Designing a minibinder against ClpS

This site on the ATP-dependent Clp protease adaptor ClpS, from a Phycisphaerales bacterium, poses a problem of mixed chemistry. Its helices display methionines and other nonpolar side chains among acids, histidines and an arginine, so a binder must cover greasy surface without stranding charges away from water.

Target sequence: MPQDNESMPIDPPSFEESNETATATPELVEPIMDRLPPYAVLLHNDEVTDMLDVIETITDVTPLNRHRAVEVMLEAHMQGVSLVLTTHRELAELYMEQFESKGLTVTIEPAR

Starting binder, 77 residues: SRSFFETVEKNLSRIVEALESGGYSINREKYREVLEDFLEIVEEREERARRRRMSREERERFEFFIEMLRELIRLLR

Here is the predicted structure of the unmutated complex.
Amino acid sequence: MPQDNESMPIDPPSFEESNETATATPELVEPIMDRLPPYAVLLHNDEVTDMLDVIETITDVTPLNRHRAVEVMLEAHMQGVSLVLTTHRELAELYMEQFESKGLTVTIEPAR
Amino acid sequence: SRSFFETVEKNLSRIVEALESGGYSINREKYREVLEDFLEIVEEREERARRRRMSREERERFEFFIEMLRELIRLLR
Repeated sequence: MPQDNESMPIDPPSFEESNETATATPELVEPIMDRLPPYAVLLHNDEVTDMLDVIETITDVTPLNRHRAVEVMLEAHMQGVSLVLTTHRELAELYMEQFESKGLTVTIEPAR
Repeated sequence: SRSFFETVEKNLSRIVEALESGGYSINREKYREVLEDFLEIVEEREERARRRRMSREERERFEFFIEMLRELIRLLR
């Protein structure tokens, strides 16, 4: 990515020596940087972990409150999987790692 | 997948089992708080079902779980 954008309009006045330095013609880089797509964070059903620990993990890892955490847990019980929240990919990956560090199974996928 | 009522029943059974087996180490206040959240969730579902015309069986199941939840909460206070 980010190359040294706009910081280079200066011809370099001295190089050590010119081996056959190919002039690096940058390949045409599409400069369009779209916003990162949203990712869904999905909690999978877990009926082995203590219910209080599941609820506490959701409230500790995410901004969800206890009422919402209970809903998420119940939905995972009902459907096998529950949407915890939607966010950009890097934060979704962090949530997934934090949940897995507590023994809960979480996956991420592009939001639909 | 599992119906809403089956899910509620299973989770309540887990709470009852924990309370019966936990002795002095059980966190009664935290279980009471979770039961209060369950009650709110069941009541929200009942309200939505009422708007779409509940069957008699559905009404009886809501009444049963709401009464059970309220009794459990009272016992944990």

Every structure here, and every verdict on whether a replacement strengthens, weakens or maintains binding, is computed rather than measured. Each mutant is made from the baseline, the best design so far. Target residues are labelled as such; all others belong to the binder.

1. Q: T7, in helix 1, rests against target M78. What does T7V do?

A: The modelled interface improves greatly, and this mutant becomes the baseline. V7 touches target L74 and H77 as well as M78, while N27 gains contact with target L52. Exchanging a hydroxyl for a methyl probably suits this largely nonpolar patch.

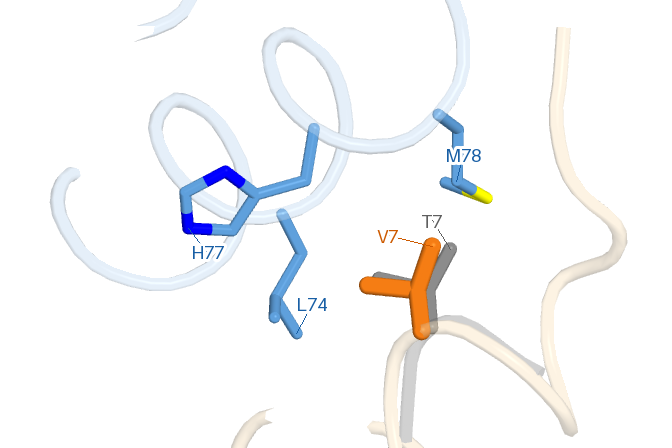
T7V beside target L74, H77 and M78, with the old side chain gray, the new one orange and target residues blue. Each close-up shows one of several predicted models, with close polar atoms joined by dashes; some don't hold up in repeat predictions, and the text doesn't count them.

2. Q: N11, in helix 1, lies against target M51 and L74. How does N11F fare?

A: It comes out about level in the prediction and is not kept. The binder shifts, placing F11 against target M51, L52 and M73. R14 gains a salt bridge to target D50 but leaves target T49 and M51, so gains and losses may cancel.

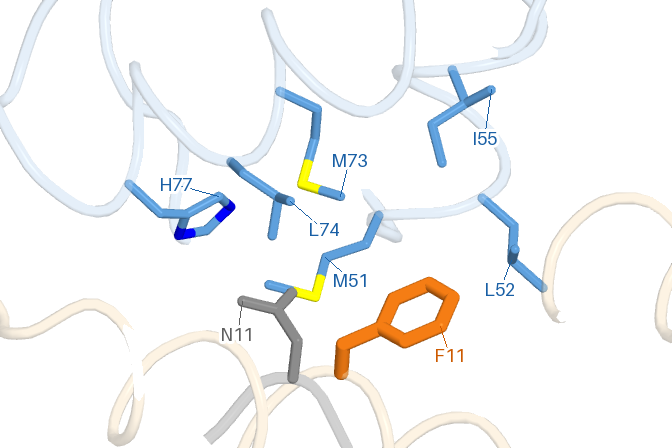
N11F with target M51, L52, M73 and L74.

3. Q: In helix 1, F4 touches target M78, while R14 touches target M51 and hydrogen-bonds to the backbone of target T49. E40, in helix 2, hydrogen-bonds to target H67. What follows from F4H+R14Q+E40K?

A: The combination is predicted to be very damaging, and the baseline stays. No reliable pose emerges. A more polar ring may suit the methionine poorly, but the three effects cannot be separated.

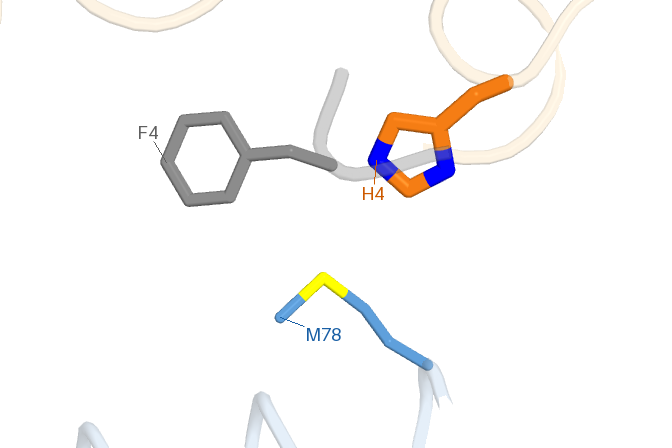
F4H beside target M78.

4. Q: Y31, in helix 2, hydrogen-bonds to target D50 and leans on target L52. What is the effect of Y31R?

A: This mutant comes out far behind in the prediction and is dropped. R31 forms a salt bridge with target D50 and still touches target L52, but R14, K30 and D37 lose contact with target M51, L52 and V70, respectively. The new interactions apparently cannot repay that lost packing.

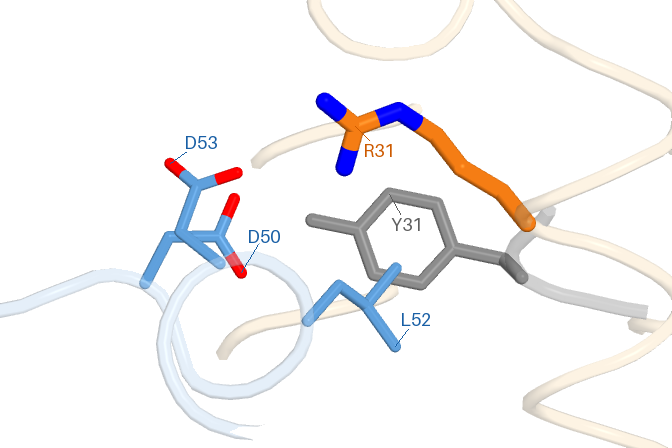
Y31R with target D50, L52 and D53.

5. Q: K10, in helix 1, forms a salt bridge with target E47. In helix 2, E44 hydrogen-bonds to target H67 near target E71, and R52 has no steady partner. What does K10E+E44D+R52V do?

A: The modelled interface deteriorates sharply, so the baseline stands. None of the new residues holds a target contact. Reversing a paired charge and shortening a hydrogen-bonding side chain are both plausible causes.

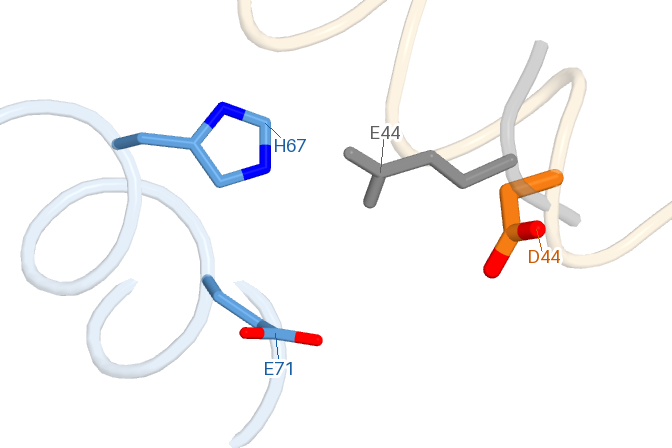
E44D near target H67 and E71.

6. Q: N11 touches target M51 and L74. In helix 2, D37 pairs with target R66 and touches target V70, while E44 bonds to target H67 near the like charge of target E71. How does N11E+D37Q+E44Q compare?

A: It is computed to be unfavorable and is set aside. E11 hydrogen-bonds to target H77 and Q37 to target H67, while Q44 only grazes the target. The lost salt bridge, or an acid beside target M51, may outweigh the new bonds.

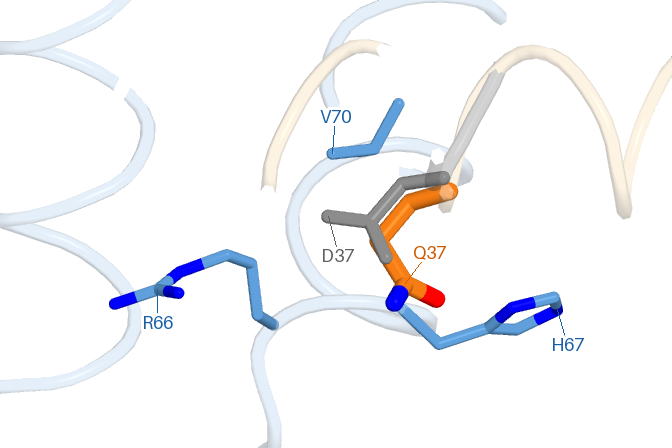
D37Q with target R66, H67 and V70.

7. Q: R2, in the opening loop, forms a salt bridge with target E47 and a backbone hydrogen bond with target M78. In helix 2, E40 bonds to target H67, and R51 has no lasting contact. What happens with R2L+E40Y+R51H?

A: The mutant falls far behind in the prediction and is discarded. Its placement is uncertain, so the loss of polar partners at positions 2 and 40 is only a possible explanation.

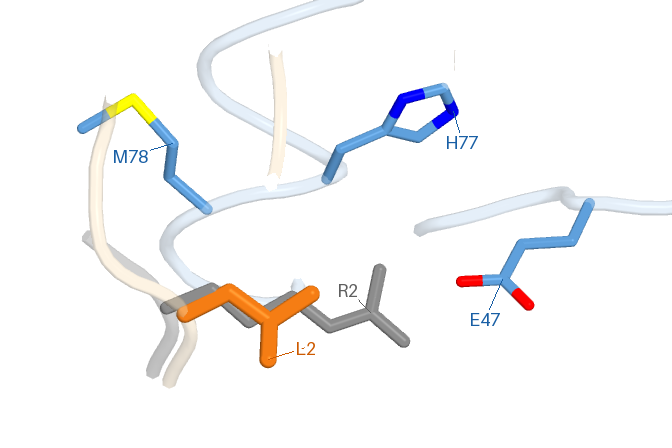
R2L with target E47, H77 and M78.

8. Q: R45, in helix 2, just brushes target E75 and M78. What comes of R45Q?

A: The replacement is computed to be strongly unfavorable and is not adopted. Q45 has no steady contact, and D37 shifts its packing from target R66 and V70 to target H67. Attraction to target E75 may matter, but the contacts do not explain so large an effect.

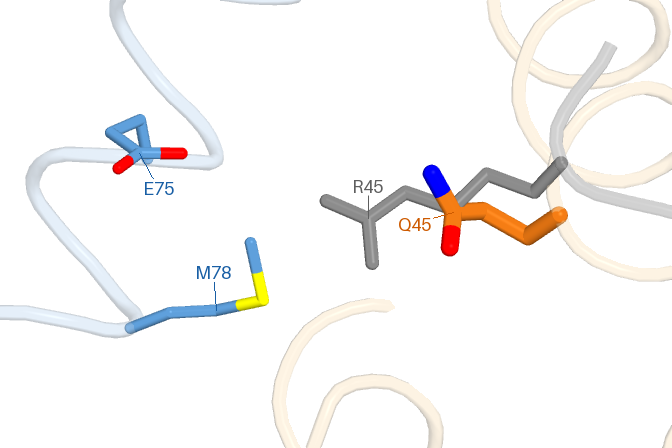
R45Q near target E75 and M78.

9. Q: D37 contacts target R66 and V70, R45 skims target E75 and M78, and loop residue R53 has no regular partner. How does D37W+R45Y+R53S fare?

A: It is predicted to be severely damaging, leaving the baseline in place. No dependable pose is found. Tryptophan's bulk or the removal of charges could be responsible, but no replacement can be singled out.

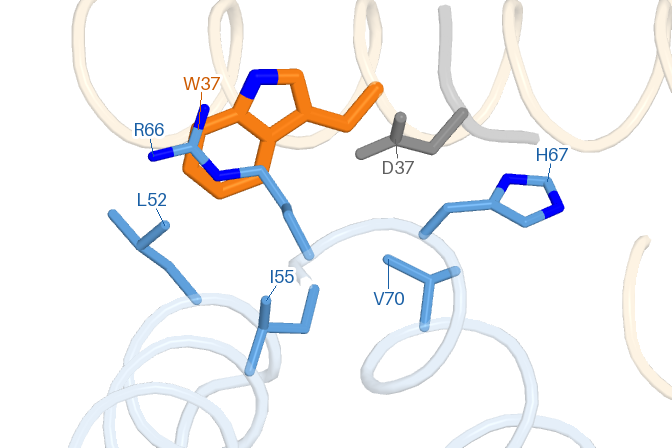
D37W with target R66, H67 and V70.

10. Q: I41, in helix 2, sits against target V70, E71 and L74. What does I41K do?

A: The modelled interface deteriorates greatly, and I41 stays. The binder has no convincing placement. Despite the nearby glutamate, a charge is probably costly between two nonpolar target side chains.

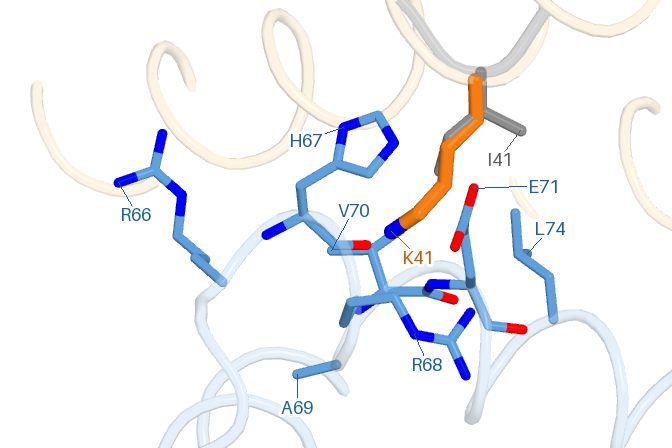
I41K with target H67, V70, E71 and L74.

11. Q: What if the same isoleucine, against target V70, E71 and L74, becomes aromatic in I41Y?

A: This mutant comes out far behind in the prediction and is not retained. It also lacks a trustworthy pose. Together, lysine and tyrosine suggest that this spot needs a compact, nonpolar side chain.

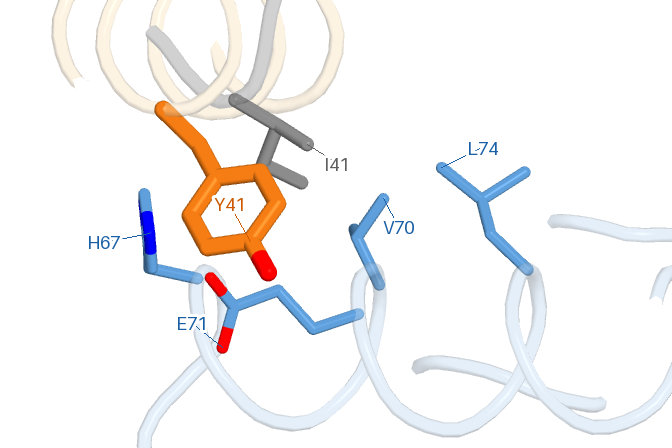
I41Y with target H67, V70, E71 and L74.

12. Q: S1, in the opening loop, touches target Q79. In helix 1, F4 meets target M78, and N11 meets target M51 and L74. What follows from S1T+F4M+N11G?

A: The set is computed to be highly unfavorable, and the baseline holds. New contacts cannot be assigned reliably. Glycine may destabilize the helix, and losing the F4 ring may cost packing, but neither is tested alone.

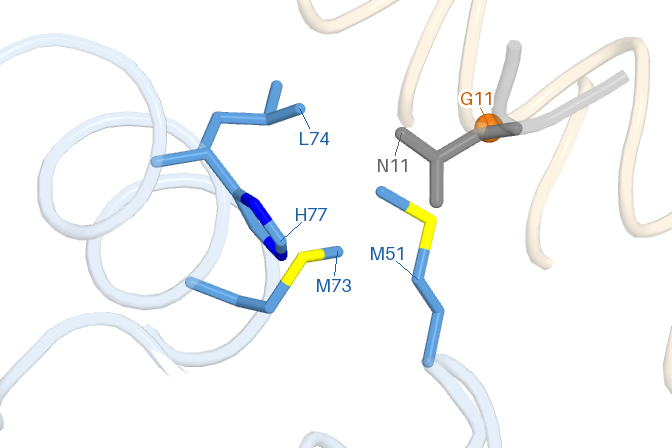
N11G with target M51, M73, L74 and H77.

13. Q: V34, in helix 2, contacts target I55. What is the effect of V34I?

A: It is predicted to be advantageous and joins V7 in the baseline. I34 reaches target R66 and V70 as well as I55, although F38 loses target M73. The extra carbon probably fills spare room between the target's helices.

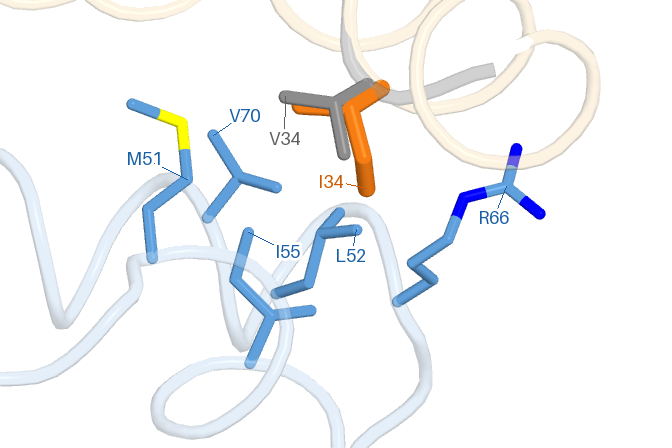
V34I with target I55, R66 and V70.

14. Q: D37 forms a salt bridge with target R66 and rests on target V70. How does D37H compare?

A: The mutant comes out behind in the prediction and is not kept. H37 lies against target R66, H67 and V70, but the salt bridge is gone and I41 loses target L74. The ring's added contacts seem insufficient compensation.

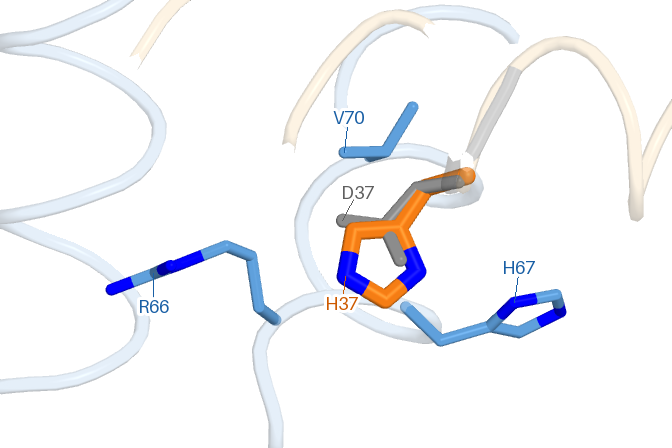
D37H with target R66, H67 and V70.

15. Q: N11 now touches target M51 and hydrogen-bonds to target H77. In helix 2, D37 engages target R66 and V70, and F38 covers target V70 and L74. What does N11F+D37H+F38L do?

A: The modelled interface improves, and all three replacements enter the baseline. F11 spreads across target M51, L52, I55, M73 and L74, H37 hydrogen-bonds to target H67, and L38 only grazes target L74. R14 trades target T49 and M51 for a salt bridge with target D50. Perhaps the smaller L38 makes room for F11. Since N11F alone is neutral on an earlier baseline, D37H alone is unfavorable and F38L is never isolated, the credit belongs to the combination.

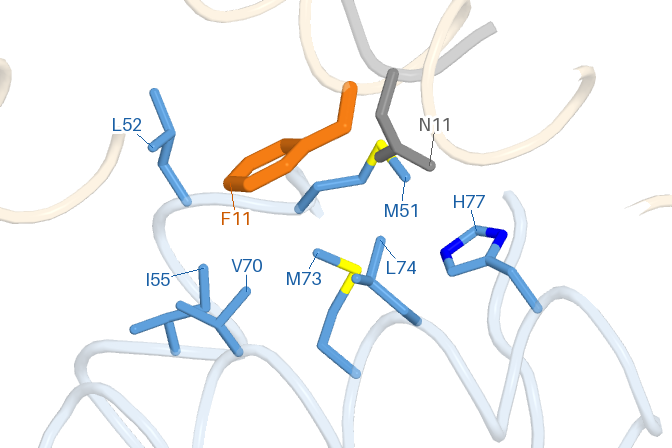
N11F with target M51, L52, I55, M73 and L74.

16. Q: F11 spans target M51, L52, I55, M73 and L74. H37 touches target R66, and both H37 and E40 hydrogen-bond to target H67. What happens with F11L+H37A+E40A?

A: The set is predicted to be tolerated, with no clear gain, so the baseline is unchanged. L11 retains target M51, I55 and M73, A37 meets target H67 and V70, and A40 scarcely reaches target H67. Leucine may preserve the essential packing, and the two hydrogen bonds appear dispensable in this setting.

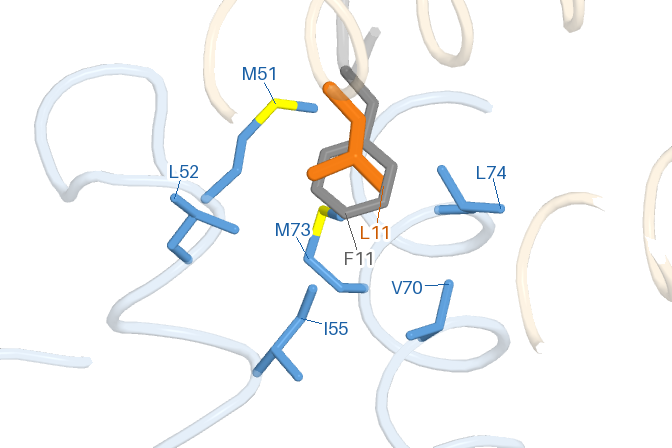
F11L with target M51, L52, I55, M73 and L74.

17. Q: S25, in the loop between helices 1 and 2, makes no steady target contact. How does S25E fare?

A: The modelled interface is essentially unchanged, and S25 stays. E25 also finds no partner, probably because it lies too far from the target.

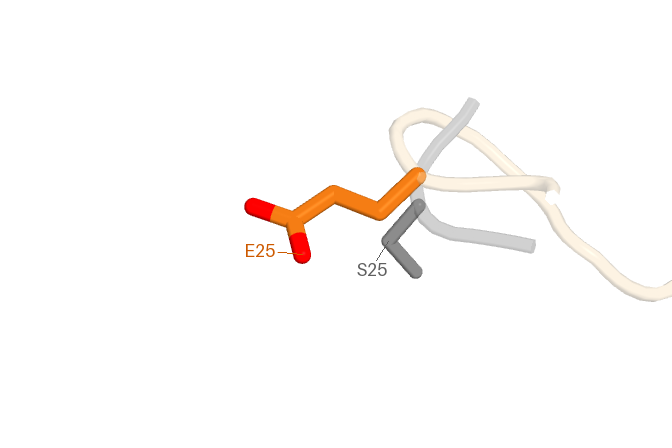
S25E, with no target residue near enough to draw.

The best design overall is mutant 15, which carries T7V+N11F+V34I+D37H+F38L and comes out far ahead of the start in the prediction, with a confidently modelled interface.

Final sequence: SRSFFEVVEKFLSRIVEALESGGYSINREKYREILEHLLEIVEEREERARRRRMSREERERFEFFIEMLRELIRLLR

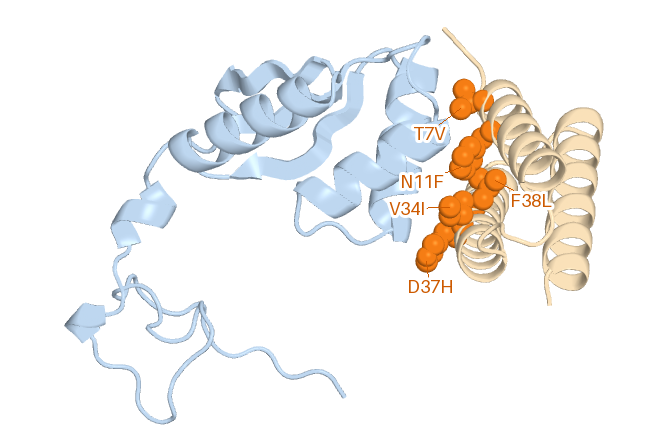
The final complex, with the target pale blue, the binder pale orange and side chains that differ from the start as orange spheres.

The predictions favor a closely fitted nonpolar center: valine at position 7 against target L74, H77 and M78, isoleucine at 34 beside target R66, and isoleucine at 41 on target V70 and L74. With leucine at 38, they favor a sizeable nonpolar residue at 11, phenylalanine or possibly leucine, over target M51, I55 and M73. The rings of F4 and Y31 cover target M78 and L52.

Around that center, the favored design pairs R2 and K10 with target E47, R14 with target D50, K30 with target E56, and E33 with target R66. Position 37 depends on context, accepting histidine or alanine in the company of other replacements. The predictions argue against lysine or tyrosine at 41, arginine at 31 and glutamine at 45. Less certainly, because these changes come only in combinations, they discourage replacing F4 or removing the positive charges facing target E47.